# Mutating a nanobody against a putative endodeoxyribonuclease

The target, a putative endodeoxyribonuclease from a viral metagenome, or possibly one domain of it: MTMNNRWATVFDLWVDGQPKGQPRPRATAINGRVRVYDSGTAEGWKAQIQLAVRPHIQPEPFRCPILLVVSYFLPRPQRLCRRKDPAGPIPHVGKPDLDNLNKALLDSLVACGLLADDRWVVALDAWKWWHRKGDGPGAHLRMSALVTEPVGDDALHGPDCGER

The starting binder, a nanobody of 124 residues: QVQLQQSGGGLVQAGGSLRLSCAASGRAFRYLIIGWFRQAPGKEREFVGGINGVLETTTYADSVRGRFTISRDDAKATVYLQMNSLKPEDTAVYYCATNANPFAEWIPENFGIWGQGTQVTVSS

The site consists mainly of β-strands and neighboring loops. It presents the target's aromatic W14, F73, W127 and W129 alongside its charged D12, D16, R132, D135 and R142. All three nanobody binding loops, CDR1, CDR2 and CDR3, touch it, as do a few framework residues. Numbering runs sequentially along each chain and follows no antibody scheme.

All structures and changes in binding described here are computed, not measured. Each trial mutates the best design so far, called the incumbent, and is compared with it.

## Trial 1: Y31F and L32T

Together, Y31F and L32T in CDR1 greatly reduce predicted binding. The original Y31 lies against target W14, F73, P89 and R132 and hydrogen-bonds to the R132 backbone, while L32 only grazes target H140. Phenylalanine removes a hydroxyl, and threonine is smaller and more polar than leucine. The variant has no reliable pose, and neither mutation can be blamed individually.

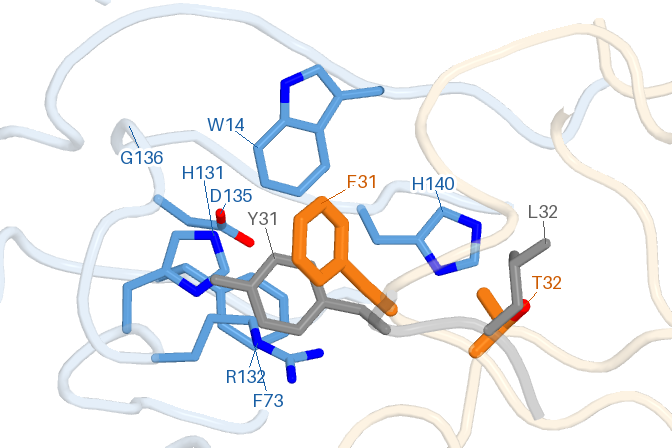
Y31F and L32T near target W14, F73, R132 and H140, with old side chains gray, new ones orange and target residues blue. The close-ups each come from a single predicted structure, whose polar contacts are dashed; the discussion ignores those that don't recur across predictions.

## Trial 2: A28I

With A28I in CDR1, predicted affinity is lower. The alanine rests against target W14, whereas the isoleucine variant cannot be placed with confidence. A larger hydrophobic group might seem a good partner for tryptophan, but there may be too little room for it.

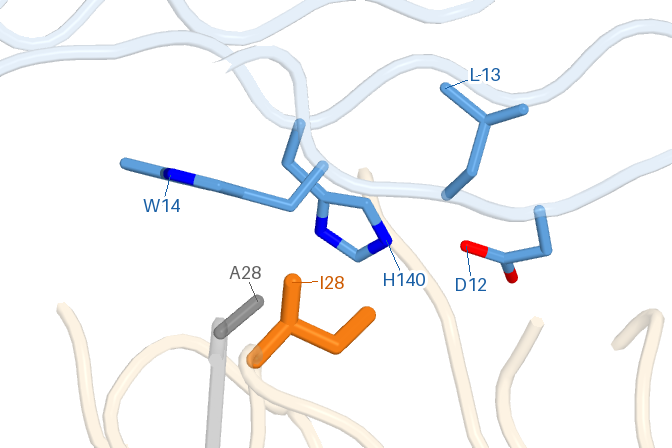
A28I beside target D12, W14 and H140.

## Trial 3: N101V

N101V in CDR3 is predicted to destabilize the complex severely. N101 lies against target W127, and with valine the binding arrangement becomes uncertain. The asparagine's polar amide may suit this spot near target D125, or β-branched valine may distort the loop.

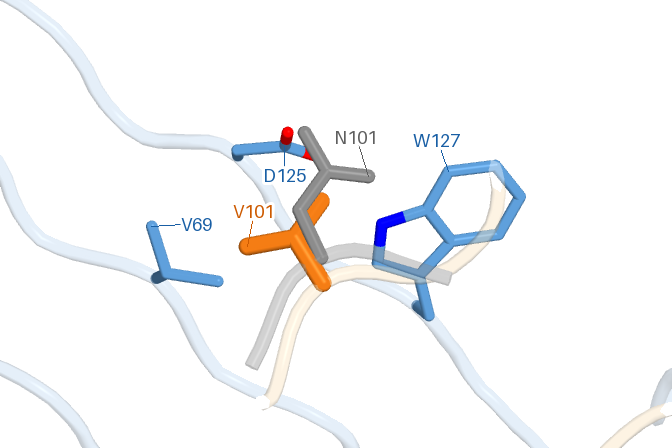
N101V with target V69, D125 and W127.

## Trial 4: R30K, N99I and E105K

Combining R30K in CDR1 with N99I and E105K in CDR3 improves predicted binding. R30 forms a salt bridge with target D135 but crowds the like-charged target R132; K30 merely brushes both. I99 gives up the asparagine's hydrogen bond to target R142, and position 105 has no lasting target contact in either form.

Elsewhere, binder Y31 gains a hydrogen bond to target D135, and binder Q1 and V2 settle against target F11 and D12, while binder N110 loses its backbone hydrogen bond to target R142. Eased repulsion may contribute, but the credit cannot be divided. All three mutations enter the incumbent.

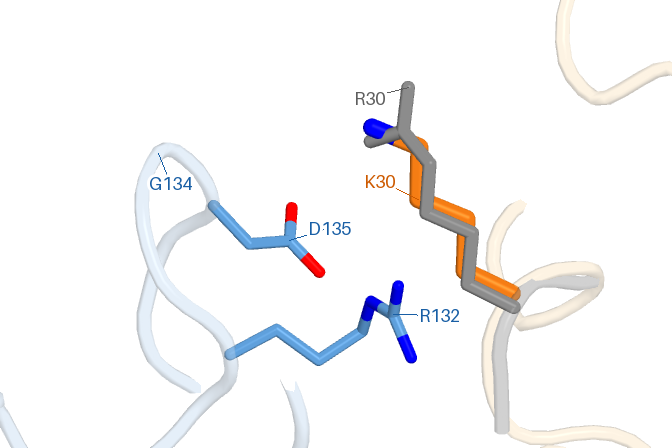
R30K beside target R132 and D135.

## Trial 5: G112Y

G112Y in CDR3 makes the nanobody far less likely to bind, by the model. G112 hydrogen-bonds through its backbone to target T9, and the tyrosine variant has no dependable pose. Such a close approach may require glycine's small size or flexibility.

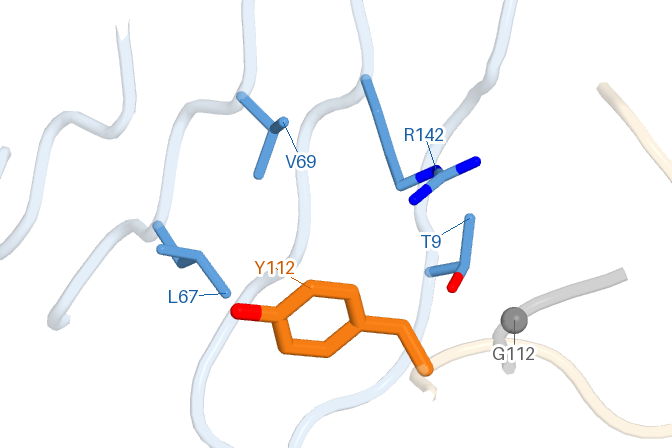
G112Y near target T9, L67, V69 and R142.

## Trial 6: G53E

The modelled interface deteriorates sharply with G53E in CDR2. The glycine makes only glancing contact with target P89 and R132. Glutamate could in principle pair with that arginine, yet no convincing complex emerges. The position may lack space for a side chain, or the loop may need a backbone conformation that favors glycine.

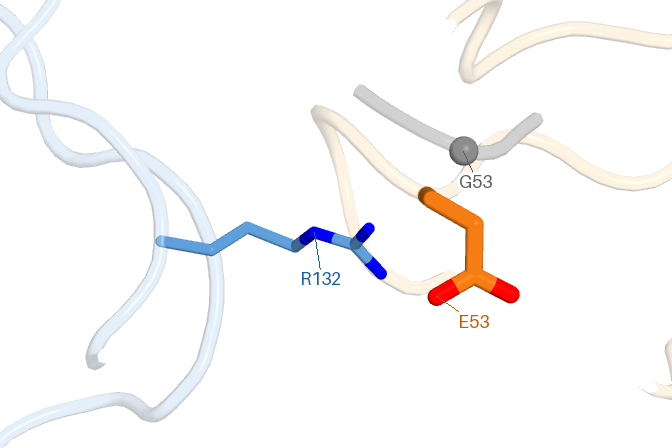
G53E next to target R132.

## Trial 7: P108A

Predicted affinity is higher with P108A in CDR3. Neither proline nor alanine touches the target consistently, so contacts do not explain the gain. Removing proline's backbone constraint may help the loop settle. A108 is carried forward.

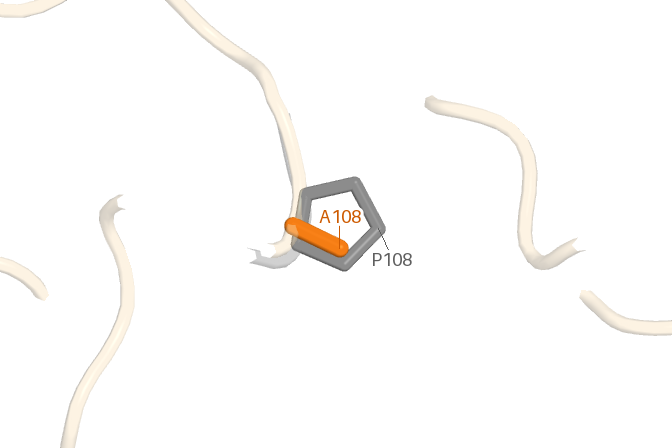
P108A, with no target residue close enough to be drawn.

## Trial 8: K30Y

K30Y in CDR1 reduces predicted binding by a wide margin. K30 only skims target R132 and D135, yet with tyrosine the model finds no trustworthy placement. A flexible, positive side chain may suit the neighborhood of D135 better than a rigid aromatic ring.

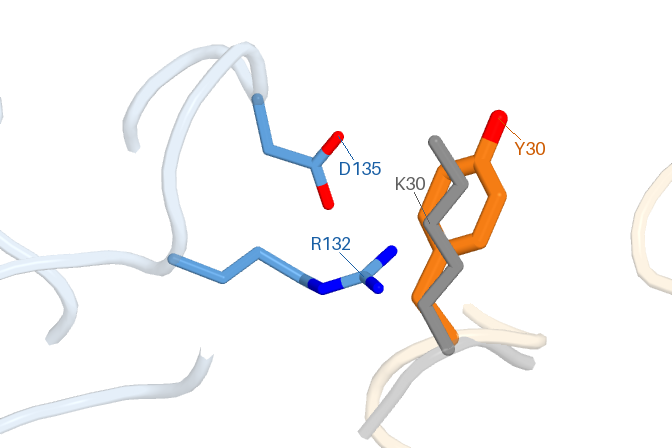
K30Y alongside target R132 and D135.

## Trial 9: R27K and V54I

The pairing of R27K in CDR1 and V54I in CDR2 is predicted to stabilize the complex. K27 retains the arginine's contact with target W14 and its salt bridge to target D16, though it no longer packs against D16. V54 touches target W129, and the longer I54 also reaches target F73. Fuller coverage of this aromatic patch is a plausible cause, although neither mutation is tested alone. Both join the incumbent.

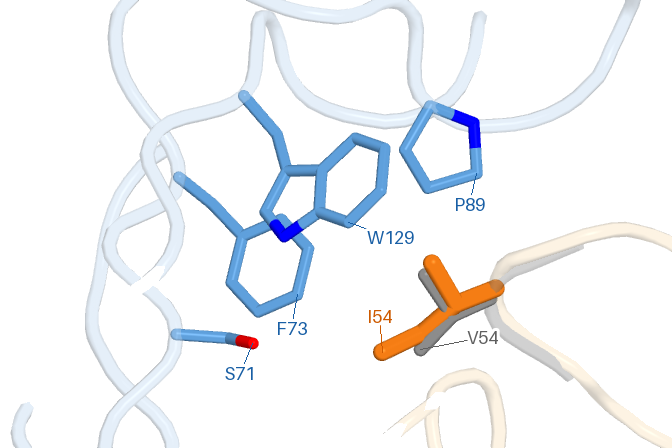
V54I among target S71, F73, P89 and W129.

## Trial 10: Y31R

With Y31R in CDR1, predicted affinity is much lower. Y31 nestles among target W14, F73, P89, R132 and D135, hydrogen-bonding to D135 and the R132 backbone. The arginine variant yields no reliable pose, perhaps because it brings a positive charge into largely nonpolar surroundings beside R132.

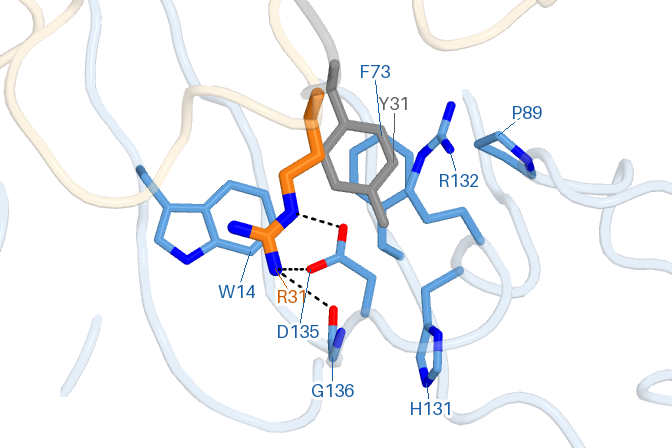
Y31R amid target W14, F73, P89, R132 and D135.

## Trial 11: A100S

A100S in CDR3 causes a large drop in predicted binding. The alanine sits against target V69 and R142. Serine keeps the V69 contact and replaces packing against R142 with a hydrogen bond. That bond probably fails to repay the cost of stripping water from a hydroxyl beside a nonpolar surface.

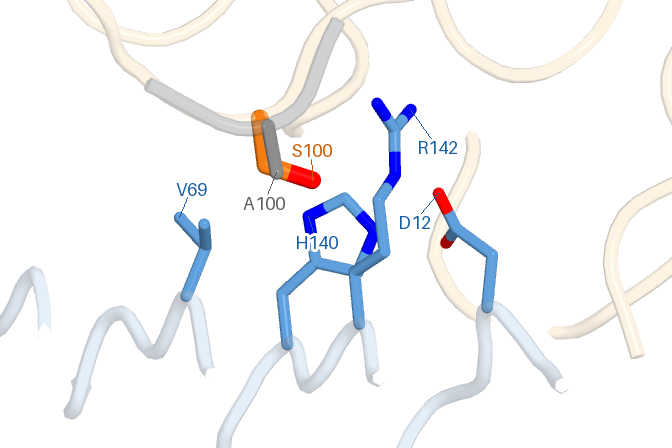
A100S with target D12, V69, H140 and R142.

## Trial 12: K27R and A100S

When K27R in CDR1 accompanies A100S in CDR3, the modelled interface deteriorates greatly. R27 keeps the lysine's contacts with target W14 and D16 and adds a salt bridge to target D135. S100 still touches target V69 but loses the alanine's contact with target R142. Since A100S is harmful alone, it is the likelier cause, and the extra salt bridge does not rescue the design.

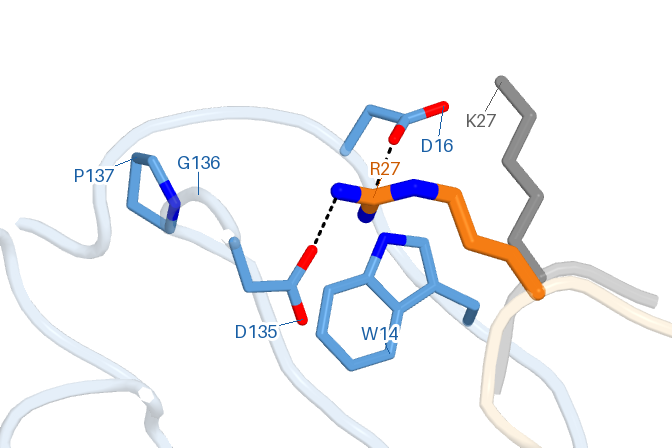
K27R near target W14, D16 and D135.

## Trial 13: G53M and I113D

A variant carrying G53M in CDR2 and I113D in CDR3 is much less likely to bind, by the model. G53 lightly touches target P89 and R132, and I113 lies against target T9 and D12; the variant's position is uncertain. Methionine adds bulk where glutamate has already fared poorly, while aspartate would put a negative charge beside D12. Either could be responsible.

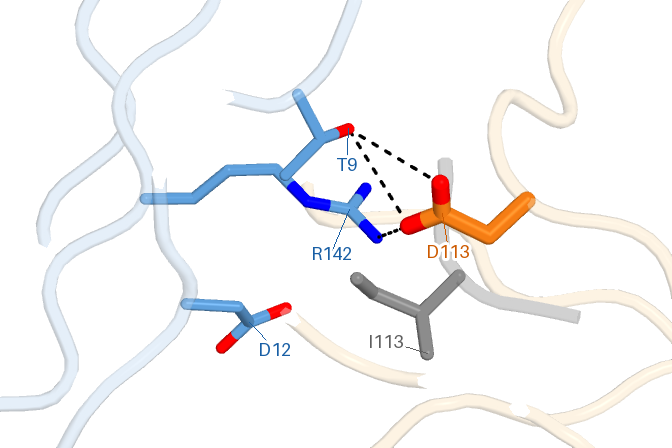
I113D beside target T9, D12 and R142.

## Trial 14: Y31N, G53V and I99H

Y31N, G53V and I99H, one in each CDR, are together predicted to destabilize the complex strongly. No dependable pose remains. Asparagine would cover less of target W14, F73 and P89 than tyrosine does, valine replaces the glycine near target P89 and R132, and histidine alters a marginal contact with target R142. Their effects cannot be separated.

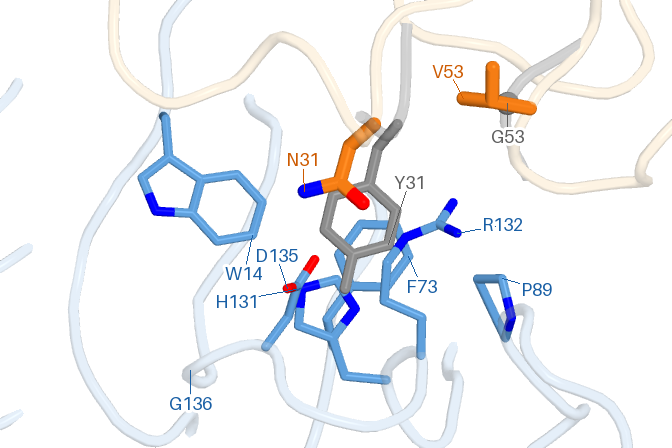
Y31N and G53V near target W14, F73, P89 and R132.

## Trial 15: A28Y

Predicted binding is reduced by A28Y in CDR1. In the incumbent, A28 touches target W14 and H140, but tyrosine keeps only the W14 contact. Taken with A28I, this suggests that a small side chain lets the loop sit best.

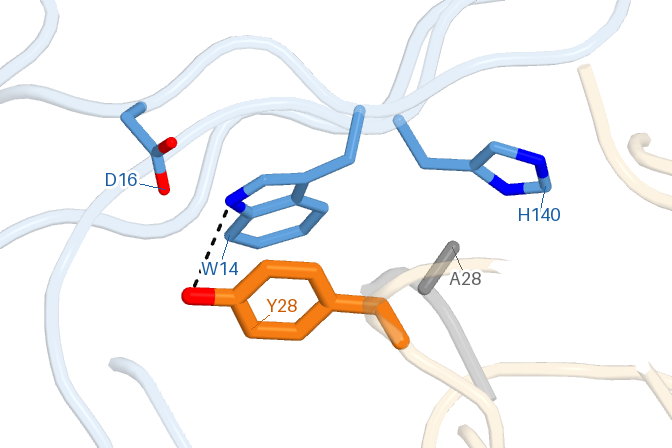
A28Y with target W14, D16 and H140.

## Trial 16: Y31L

The modelled interface improves with Y31L in CDR1. Leucine preserves the tyrosine's packing against target W14, F73, P89 and R132 and adds target H131, while losing contact with target D135 and the hydrogen bonds to D135 and R132. Nearby, binder I54 gains target P89, binder A28 loses target H140, and binder K30 comes close to the like-charged target R132.

Nonpolar fit therefore appears to matter more here than hydrogen bonding. The loss in trial 1 may reflect L32T or the shape of phenylalanine, rather than the missing hydroxyl. L31 enters the incumbent.

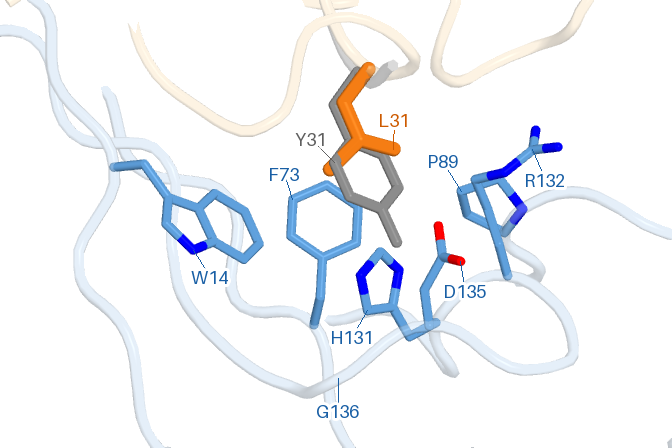
Y31L among target W14, F73, P89, H131 and R132.

## Trial 17: K27N, K30E and G53L

Predicted affinity is far lower with K27N and K30E in CDR1 plus G53L in CDR2. The variant cannot be positioned reliably. Asparagine cannot form the K27 salt bridge to target D16, and leucine adds bulk where G53 grazes target P89. Glutamate at position 30 might relieve repulsion from target R132, but any such benefit is hidden in the combination.

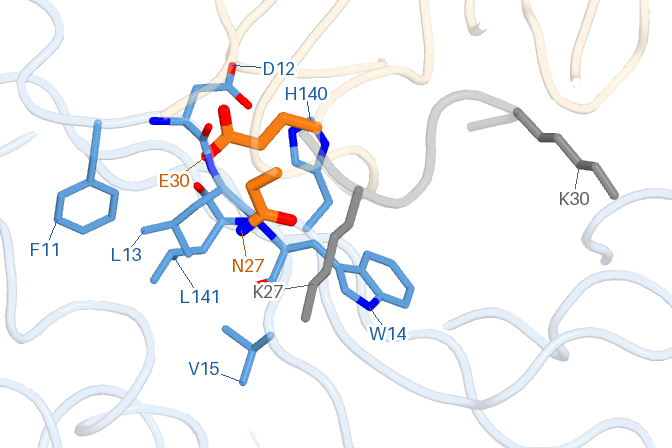
K30E and K27N laid onto the earlier design's pose, with target residues including D12, W14 and H140.

## The resulting design

The best design is the incumbent from trial 16, carrying R27K, R30K, Y31L, V54I, N99I, E105K and P108A. Its predicted binding is greatly improved over the start, and its interface is modelled with confidence.

Its sequence: QVQLQQSGGGLVQAGGSLRLSCAASGKAFKLLIIGWFRQAPGKEREFVGGINGILETTTYADSVRGRFTISRDDAKATVYLQMNSLKPEDTAVYYCATIANPFAKWIAENFGIWGQGTQVTVSS

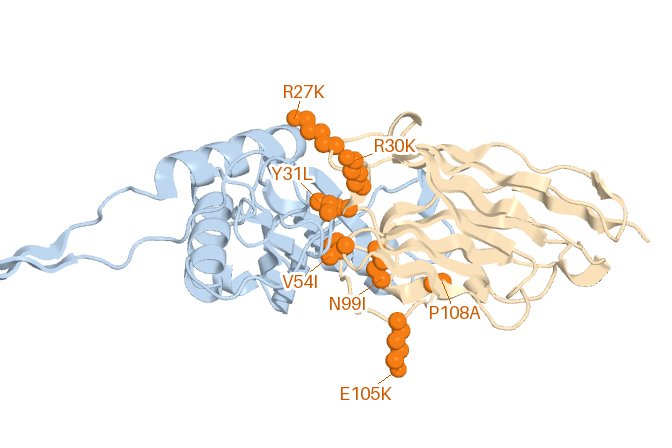
The final complex, with the target pale blue, the binder pale orange and side chains that differ from the start as orange spheres.

## What the target wants from a binder

The predictions favor close nonpolar packing across the target's aromatic residues. Binder L31 covers target W14, F73 and P89, and binder I54 bridges target F73, P89 and W129. Binder L55 adds to the W129 contact, while binder P102 and F103 lie against target W127 and W129, although these three positions are never varied.

Polar partners complete the modelled interface: binder K27 pairs with target D16, binder E56 with target R132, and binder N101 with target D125. Binder Q1, V2, G112 and I113 hold the target strand carrying T9 and D12 through backbone hydrogen bonds and packing.

On the binder, the predictions favor alanine at 28 and 100, glycine at 53 and 112, and alanine over proline at 108. They disfavor bulk at 28, 53 and 112, tyrosine at 30, arginine at 31, serine at 100 and valine at 101. On this surface, an added hydrogen bond or salt bridge appears to be a poor trade for a snug nonpolar fit.